A minibinder for the phosphocarrier protein HPr

The target was HPr, the phosphocarrier protein of the phosphotransferase system.

Target sequence: MTEKVIVVKNRAGIHARPAAMIVQTAGRYDSRIFFKKDHEEINAKSIMGVITLGAAYNTEITISADGEDEEDAVNAIARLFETRFEEE

Starting binder sequence: SEAERARKREVLREIETIVALAREELAENGVSPELLRYFDAVSRRRLRKLARRLEEEPVEKVEEPNIAALLGFALLAKAVEARHQEEARRASR

Predicted starting complex, target first:
Amino acid sequence: MTEKVIVVKNRAGIHARPAAMIVQTAGRYDSRIFFKKDHEEINAKSIMGVITLGAAYNTEITISADGEDEEDAVNAIARLFETRFEEE
Amino acid sequence: SEAERARKREVLREIETIVALAREELAENGVSPELLRYFDAVSRRRLRKLARRLEEEPVEKVEEPNIAALLGFALLAKAVEARHQEEARRASR
Repeated sequence: MTEKVIVVKNRAGIHARPAAMIVQTAGRYDSRIFFKKDHEEINAKSIMGVITLGAAYNTEITISADGEDEEDAVNAIARLFETRFEEE
Repeated sequence: SEAERARKREVLREIETIVALAREELAENGVSPELLRYFDAVSRRRLRKLARRLEEEPVEKVEEPNIAALLGFALLAKAVEARHQEEARRASR
């Protein structure tokens, strides 16, 4: 299992477009991928889960992955947050 | 302008992608064919409304209503999924 803490830095937060980017990226990996926020854990491969999470600007999220490609999966998802989903 | 039209087409495509992903997830979680057909009918109607609004309104005014509708249906679908997962967990204990 690989974990990493990231912060939402795009101003609009995780709305429809970032949610689609997350799910499509996560779907490229075999590992199970989860987001944890507060006391909730959601499947990062679920568009329903990611949209419902709706994390706002400056929200702290823990990414975790468990599988053969877990490190690559965490790094790929974290990079989306680091580049702010190509948004302000 | 062409740039504005291109952006409006991108917004429509993004929402279509969200709808497709949501439908796939509902199907994978055993949602009945009847509910899936209802989801399809509602989604098609909302996508037509979105396309019409994009012709008449600035793109930023259109995004919020369509996201809210998707979130409403997503919450319902997630509740059904969560109940199935909880029952499976309890059954395996």

All structures and binding outcomes described here were predicted by computer rather than measured.

The first mutant, p.Ile18Glu, altered a residue of the binder's first helix that lay against the target's Ala16, Ala20, Ile47 and Ile51. It came out behind the starting design in the prediction. No reliable binding pose emerged, probably because a carboxylate is costly to bury among nonpolar side chains. The starting sequence remained the working design.

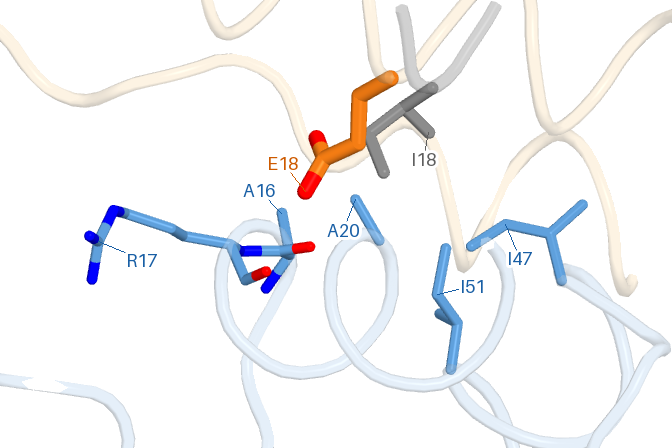
The p.Ile18Glu swap laid onto the earlier pose, with the old side chain gray, the new one orange, and target residues including Ala16, Ile47 and Ile51 blue. In every panel, a dashed line is a polar contact in that particular model; only those that persist from model to model count as bonds in the text.

In the same helix, p.Glu14Trp/p.Thr17Asn/p.Leu21Tyr replaced a glutamate salt-bridged to target Arg17, a threonine grazing target Gln24 and a leucine touching target Val23 and Ile47. The prediction put this mutant behind. Its placement was uncertain; the lost charge pair or crowding by the new rings could have been responsible.

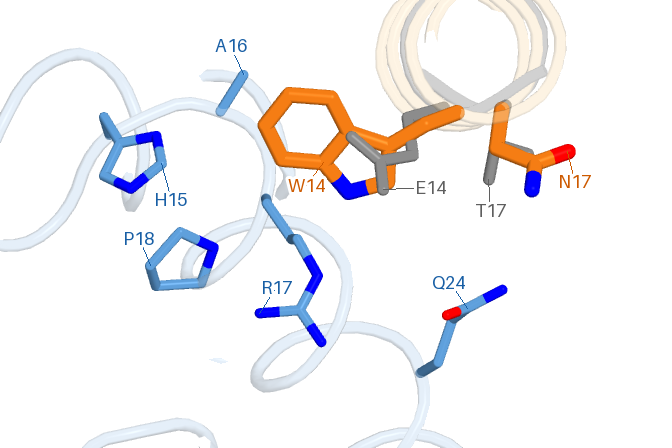
The p.Glu14Trp/p.Thr17Asn swaps laid onto the earlier pose, near target Ala16, Arg17 and Gln24.

The swap p.Glu25Thr shortened a first-helix side chain that hydrogen-bonded to target Ser46 and to the backbone of target Ile47 and Met48. It fell behind the working design and could not be placed with confidence. Threonine can form hydrogen bonds, but presumably lacked the reach and charge that suit glutamate to this site.

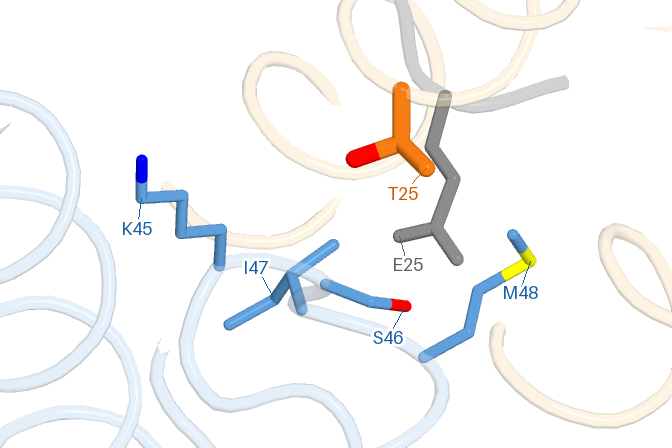
The p.Glu25Thr swap beside target Ser46, Ile47 and Met48.

With p.Ile18Leu/p.Leu21Glu/p.Ala74Leu, two binder residues touching target Ile47 changed along with a third-helix alanine resting on target Met48. The mutant came out behind, with no dependable pose. Charge at the nonpolar position 21 was a plausible cause, though the two new leucines may also have fitted poorly.

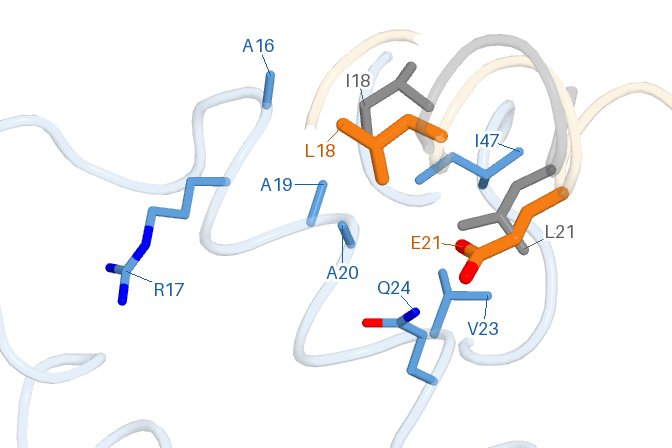
The p.Ile18Leu/p.Leu21Glu swaps laid onto the earlier pose, with target Ala16, Ala20, Val23 and Ile47.

The mutant p.Glu14Gln/p.Ile18Leu/p.Ala77Phe neutralized the partner of target Arg17, reshaped the side chain facing target Ile47 and Ile51, and enlarged a third-helix alanine that had no lasting contact. It trailed in the prediction and lacked a trustworthy pose. Leucine at position 18 had now appeared in two unfavorable combinations, but neither isolated its effect.

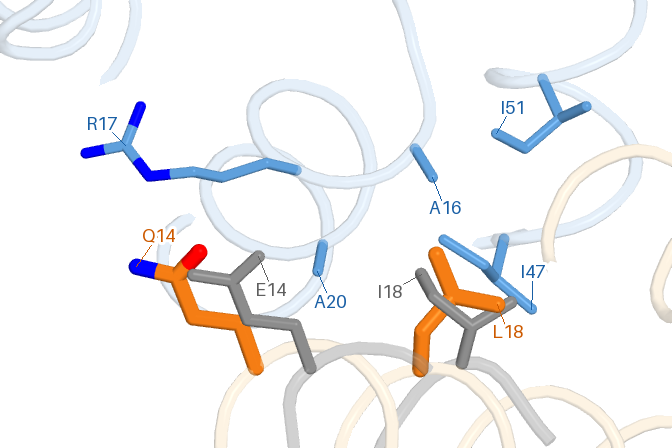
The p.Glu14Gln/p.Ile18Leu swaps near target Arg17, Ala20, Ile47 and Ile51.

In the third helix, p.Leu70Thr replaced a leucine that had no consistent contact with HPr. This mutant came out far ahead in the prediction and became the working design. Thr70 nestled against target His15, Ala16 and Ile51 and hydrogen-bonded to the Ala16 backbone. Its small size probably allowed a close approach, with a hydroxyl for the backbone and a methyl for the nonpolar surface.

Other contacts shifted too. Binder Leu21 reached target Gln24, and binder Ala74 reached target Ile51. Meanwhile the binder lost the Glu14 salt bridge, the contact of Ile18 with target Ala20, and the hydrogen bond from Glu25 to the target's Met48 backbone.

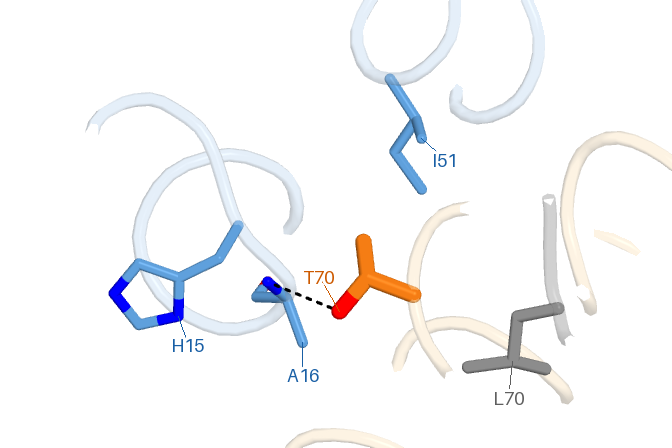
The p.Leu70Thr swap with target His15, Ala16 and Ile51, the old binder laid onto the new pose.

Earlier in that helix, p.Glu63Met exchanged a glutamate that had no regular partner on the target. It came out ahead and was carried forward. Met63 lay against Ala12 and His15 in a target loop, suggesting that a flexible, nonpolar chain could cover a surface that glutamate had left unused.

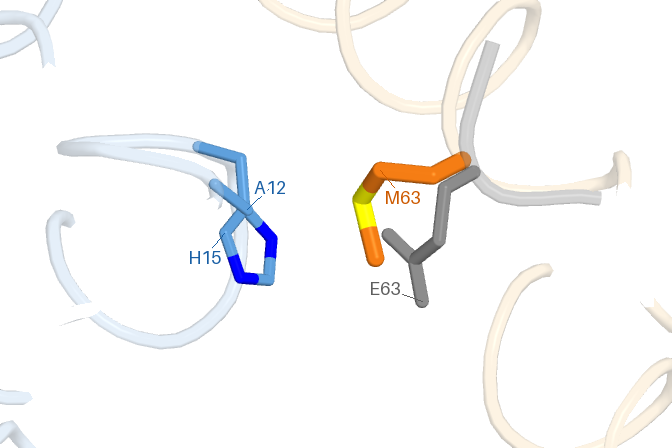
The p.Glu63Met swap beside target Ala12 and His15.

The swap p.Glu10Gln removed a first-helix charge that made no sustained contact with HPr. The prediction was about level, and the swap was not kept. Glutamine found no partner either, so this charge seemed to matter little here.

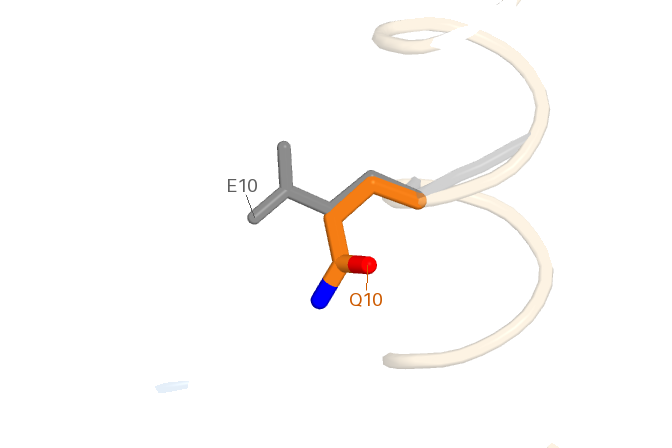
The p.Glu10Gln swap, with no target residue near enough to draw.

At the binder's C-terminal tip, p.Arg93Gln changed a loop residue with no stable target contact. It ran roughly even with the working design and was set aside. The glutamine likewise stayed clear of the interface.

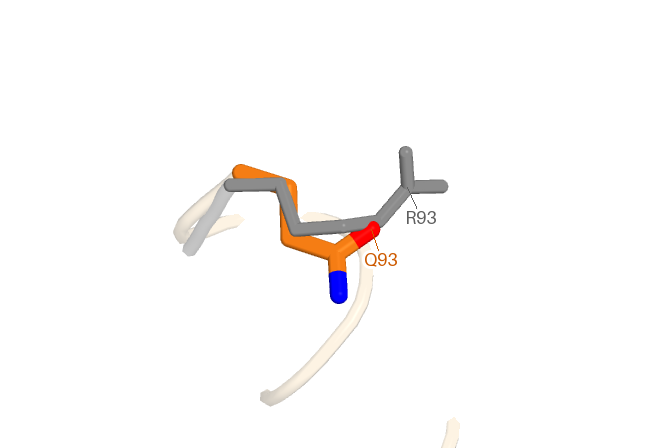
The p.Arg93Gln swap, with no target residue in drawing range.

The mutant p.Glu14Arg/p.Glu25Gln/p.Ala77Leu reversed a charge next to target Arg17, neutralized the hydrogen-bond partner of target Ser46 and Ile47, and enlarged an alanine that now touched target Met48. It came out far behind. No reliable pose was found. Repulsion between arginines and weaker hydrogen bonding at position 25 were both plausible, but could not be separated from the added bulk at position 77.

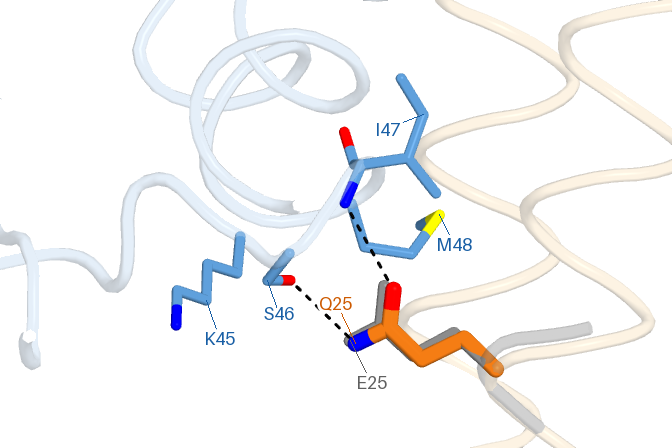
The p.Glu25Gln swap near target Ser46, Ile47 and Met48.

Three third-helix residues changed in p.Ile67Met/p.Ala77Leu/p.Lys78Gly. Ile67 had brushed target Ala12 and His15, Ala77 had met target Met48, and Lys78 had lain across target Met48 and Thr52. The prediction placed the mutant far behind. Met67 touched target His15, Leu77 reached target Met48 and Ile51, and binder Ile15 met target Ala16, but Gly78 had no partner and Thr70 no longer pressed against that alanine. Glycine may have both removed useful packing and loosened the helix, although it was not tested alone.

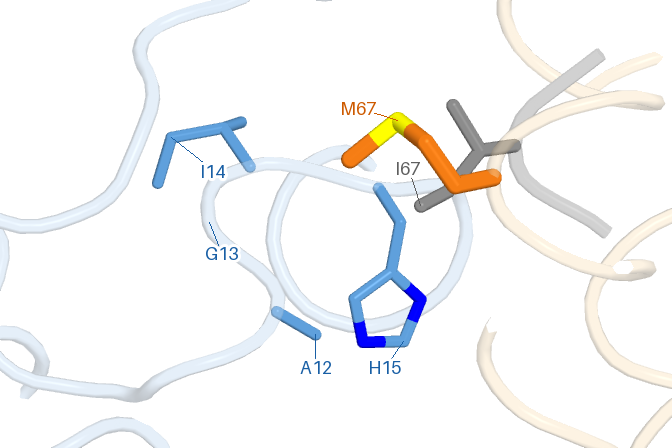
The p.Ile67Met swap beside target residues Ala12 to His15.

Also in the third helix, p.Met63Phe/p.Asn66Glu/p.Ala77Arg replaced the methionine on target Ala12 and His15, an asparagine skimming target His15 and Ala16, and the alanine on target Met48. This mutant fell far behind, and its pose was unresolved. Two new charges at the interface, or a rigid ring in place of methionine, might have been hard to accommodate.

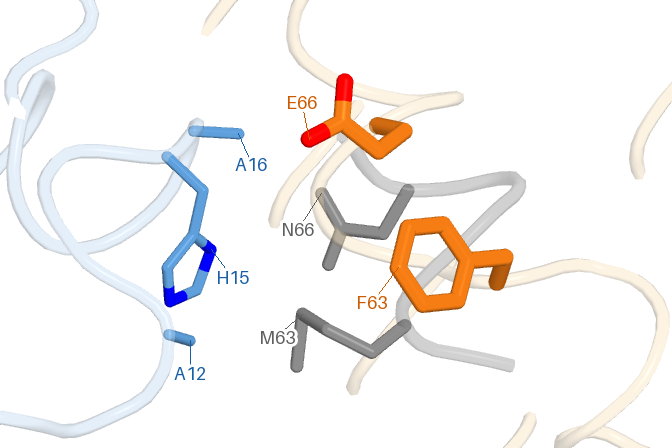
The p.Met63Phe/p.Asn66Glu swaps with target Ala12, His15 and Ala16.

The mutant p.Leu26Tyr/p.Met63Tyr/p.Ala74Met enlarged a first-helix leucine on target Met48, the methionine on the target's His15 loop, and an alanine on target Ile51. It trailed by a wide margin in the prediction. Tyr26 still met Met48, Tyr63 traded packing for a hydrogen bond to His15, and Met74 lay on target Thr52 instead of Ile51. Binder Thr70 lost its packing against target Ala16, as did Lys78 against target Met48 and Thr52, suggesting that the combined bulk disturbed the seating of the third helix.

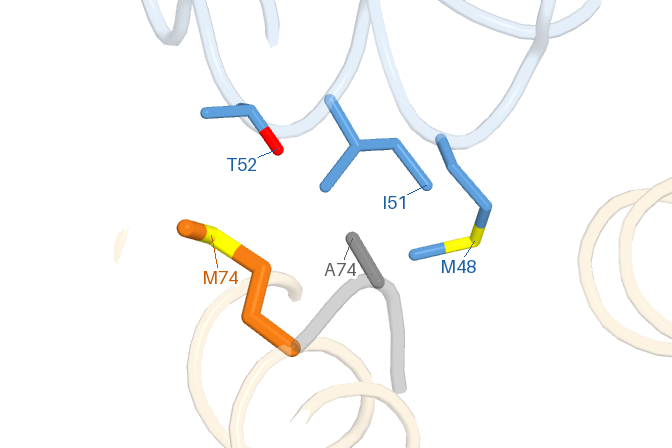
The p.Ala74Met swap near target Met48, Ile51 and Thr52.

In p.Glu14Tyr/p.Pro65Ile/p.Glu81Leu, the glutamate against target Arg17 changed together with two third-helix residues, a proline without a regular target contact and a glutamate just reaching target Met48. The mutant came out ahead, and all three swaps entered the working design. Tyr14 spread over target Ala16, Arg17 and Ala20, while Ile65 and Leu81 added no contacts. Binder Asn66 now leaned on target His15 and hydrogen-bonded to it. Broader packing, or a more regular helix without proline, could have contributed.

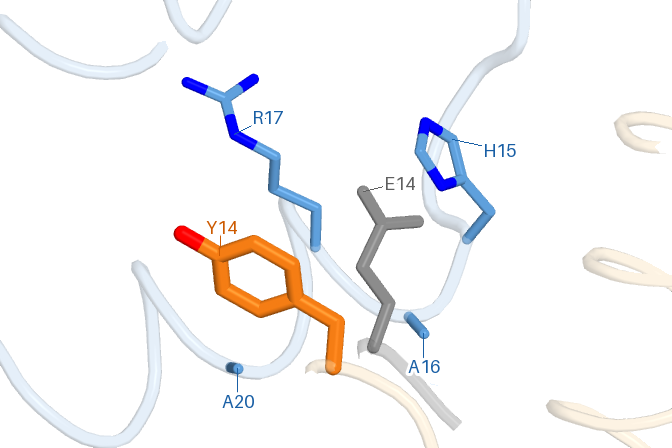
The p.Glu14Tyr swap with target Ala16, Arg17 and Ala20.

The swap p.Tyr14Asp then put a short acid in place of the ring covering target Ala16, Arg17 and Ala20. The prediction hardly moved, and tyrosine was retained. Asp14 touched only Arg17, with which binder Glu10 now formed a salt bridge. Binder Ile18 gained target Ala19, while Leu26 lost target Met48 and Lys78 lost target Thr52. The ring thus appeared dispensable, perhaps because attraction to Arg17 made up for the lost packing.

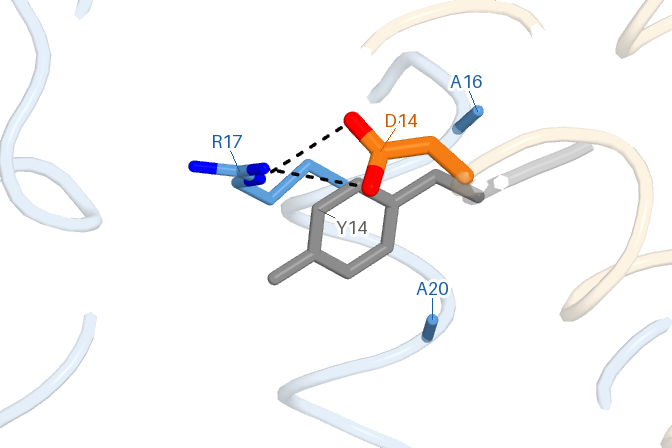
The p.Tyr14Asp swap beside target Ala16, Arg17 and Ala20.

At the end of the third helix, p.Ser92Asn replaced a serine that did not engage HPr. The mutant came out about level and was not adopted. Asparagine also went without a target partner, which probably explained the indifference.

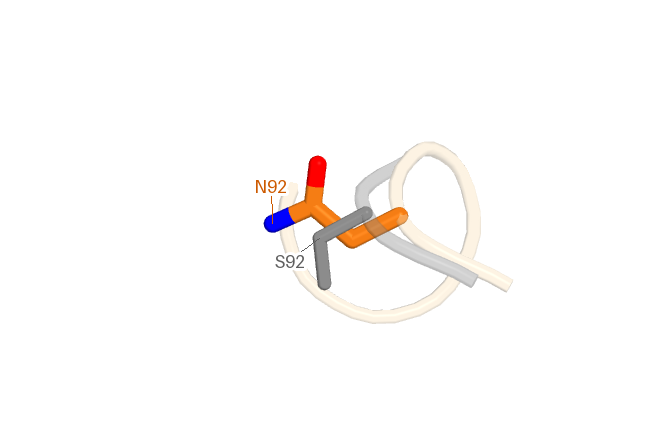
The p.Ser92Asn swap, with no target residue close enough to show.

The mutant p.Ala74Pro altered the small third-helix residue facing target Ile51. It came out behind in the prediction. Pro74 touched both Met48 and Ile51 of the target, and binder Ile15 reached target Ala16, but Leu26 lost Met48. Proline lacks the amide hydrogen that a helix needs, so distortion may have outweighed the added contacts.

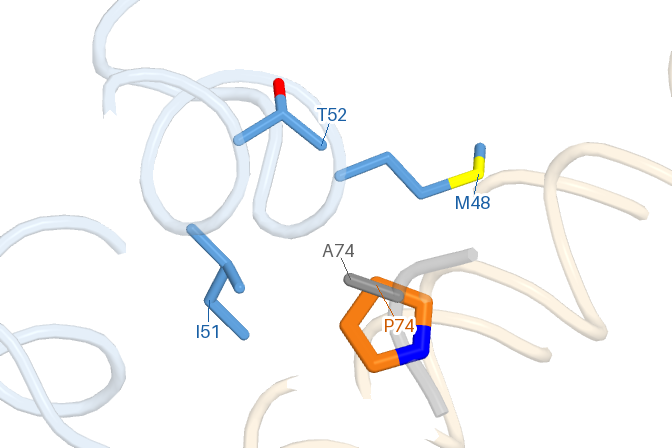
The p.Ala74Pro swap with target Met48, Ile51 and Thr52.

Two turns along the helix, p.Leu81Phe exchanged a leucine in glancing contact with target Met48. Neither version was clearly ahead, and leucine stayed. The ring made no lasting contact, consistent with a position at the fringe of the site.

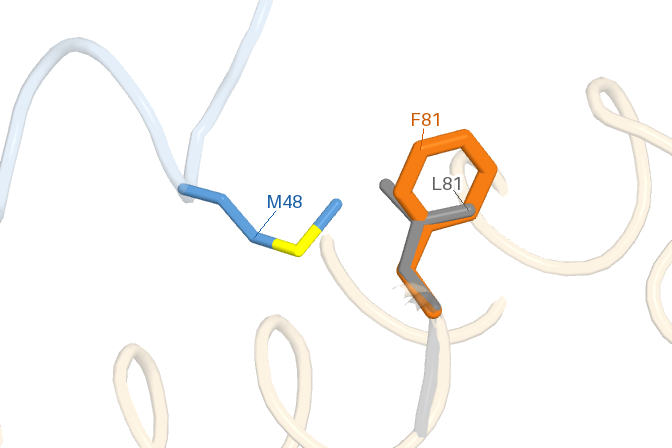
The p.Leu81Phe swap near target Met48.

The mutant p.Glu10Asp/p.Tyr14Arg/p.Thr70Val changed a glutamate grazing target Arg17, the tyrosine lying over that arginine, and the threonine hydrogen-bonded to the target's Ala16 backbone. It came out far behind the working design. Asp10 had no partner, and Arg14 brought a positive charge close to target Arg17. Val70 still touched target Ala16 and Ile51 but lost His15 and the hydrogen bond. Binder Asn66 also let go of target His15, and Lys78 of target Thr52. Valine resembles threonine in shape, so the missing hydroxyl was a likely cost, though it could not be separated from the charge repulsion.

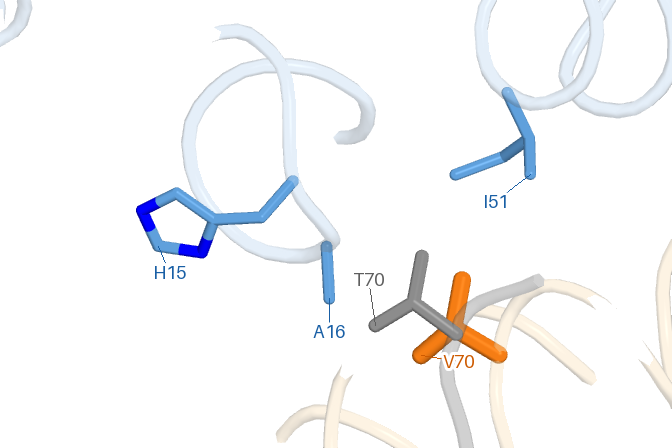
The p.Thr70Val swap beside target His15, Ala16 and Ile51.

The best design overall carried p.Glu14Tyr/p.Glu63Met/p.Pro65Ile/p.Leu70Thr/p.Glu81Leu. It came out far ahead of the start in the prediction, with a confidently modelled interface.

Final binder sequence: SEAERARKREVLRYIETIVALAREELAENGVSPELLRYFDAVSRRRLRKLARRLEEEPVEKVMEINIAATLGFALLAKAVLARHQEEARRASR

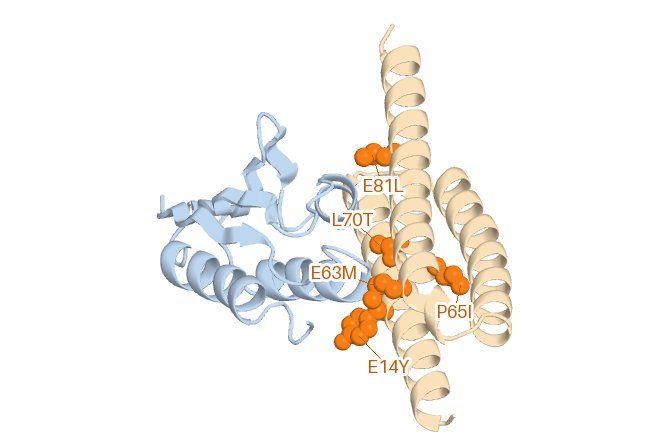
The whole final complex, with the target pale blue, the binder pale orange and the side chains that differ from the start as orange spheres.

The predictions favored a binder that laid two helices over the target's nonpolar Ala16, Ile47, Met48 and Ile51, with hydrogen bonds to the nearby backbone. On the first helix, this meant nonpolar Ile18, Leu21 and Leu26, and a long acid, Glu25, reaching target Ser46 and the Ile47 backbone. Position 14, beside target Arg17, accepted tyrosine or aspartate about equally. On the third helix, the clearest preferences were a small hydroxyl-bearing residue, Thr70, at the target's Ala16 backbone and a flexible nonpolar one, Met63, on target Ala12 and His15. Binder Asn66 bonded to that histidine, while compact Ala74 and Ala77 and the long chain of Lys78 covered target Met48, Ile51 and Thr52.

The predictions disfavored an acid at binder position 18, a short neutral side chain at 25 and proline at 74. Less certainly, because the swaps came in groups, they argued against arginine at 14, charge at 21, aromatic rings at 63, loss of the hydroxyl at 70, bulk at 74 or 77, and glycine at 78. Single swaps at the outlying positions 10, 81, 92 and 93 made little difference to predicted binding.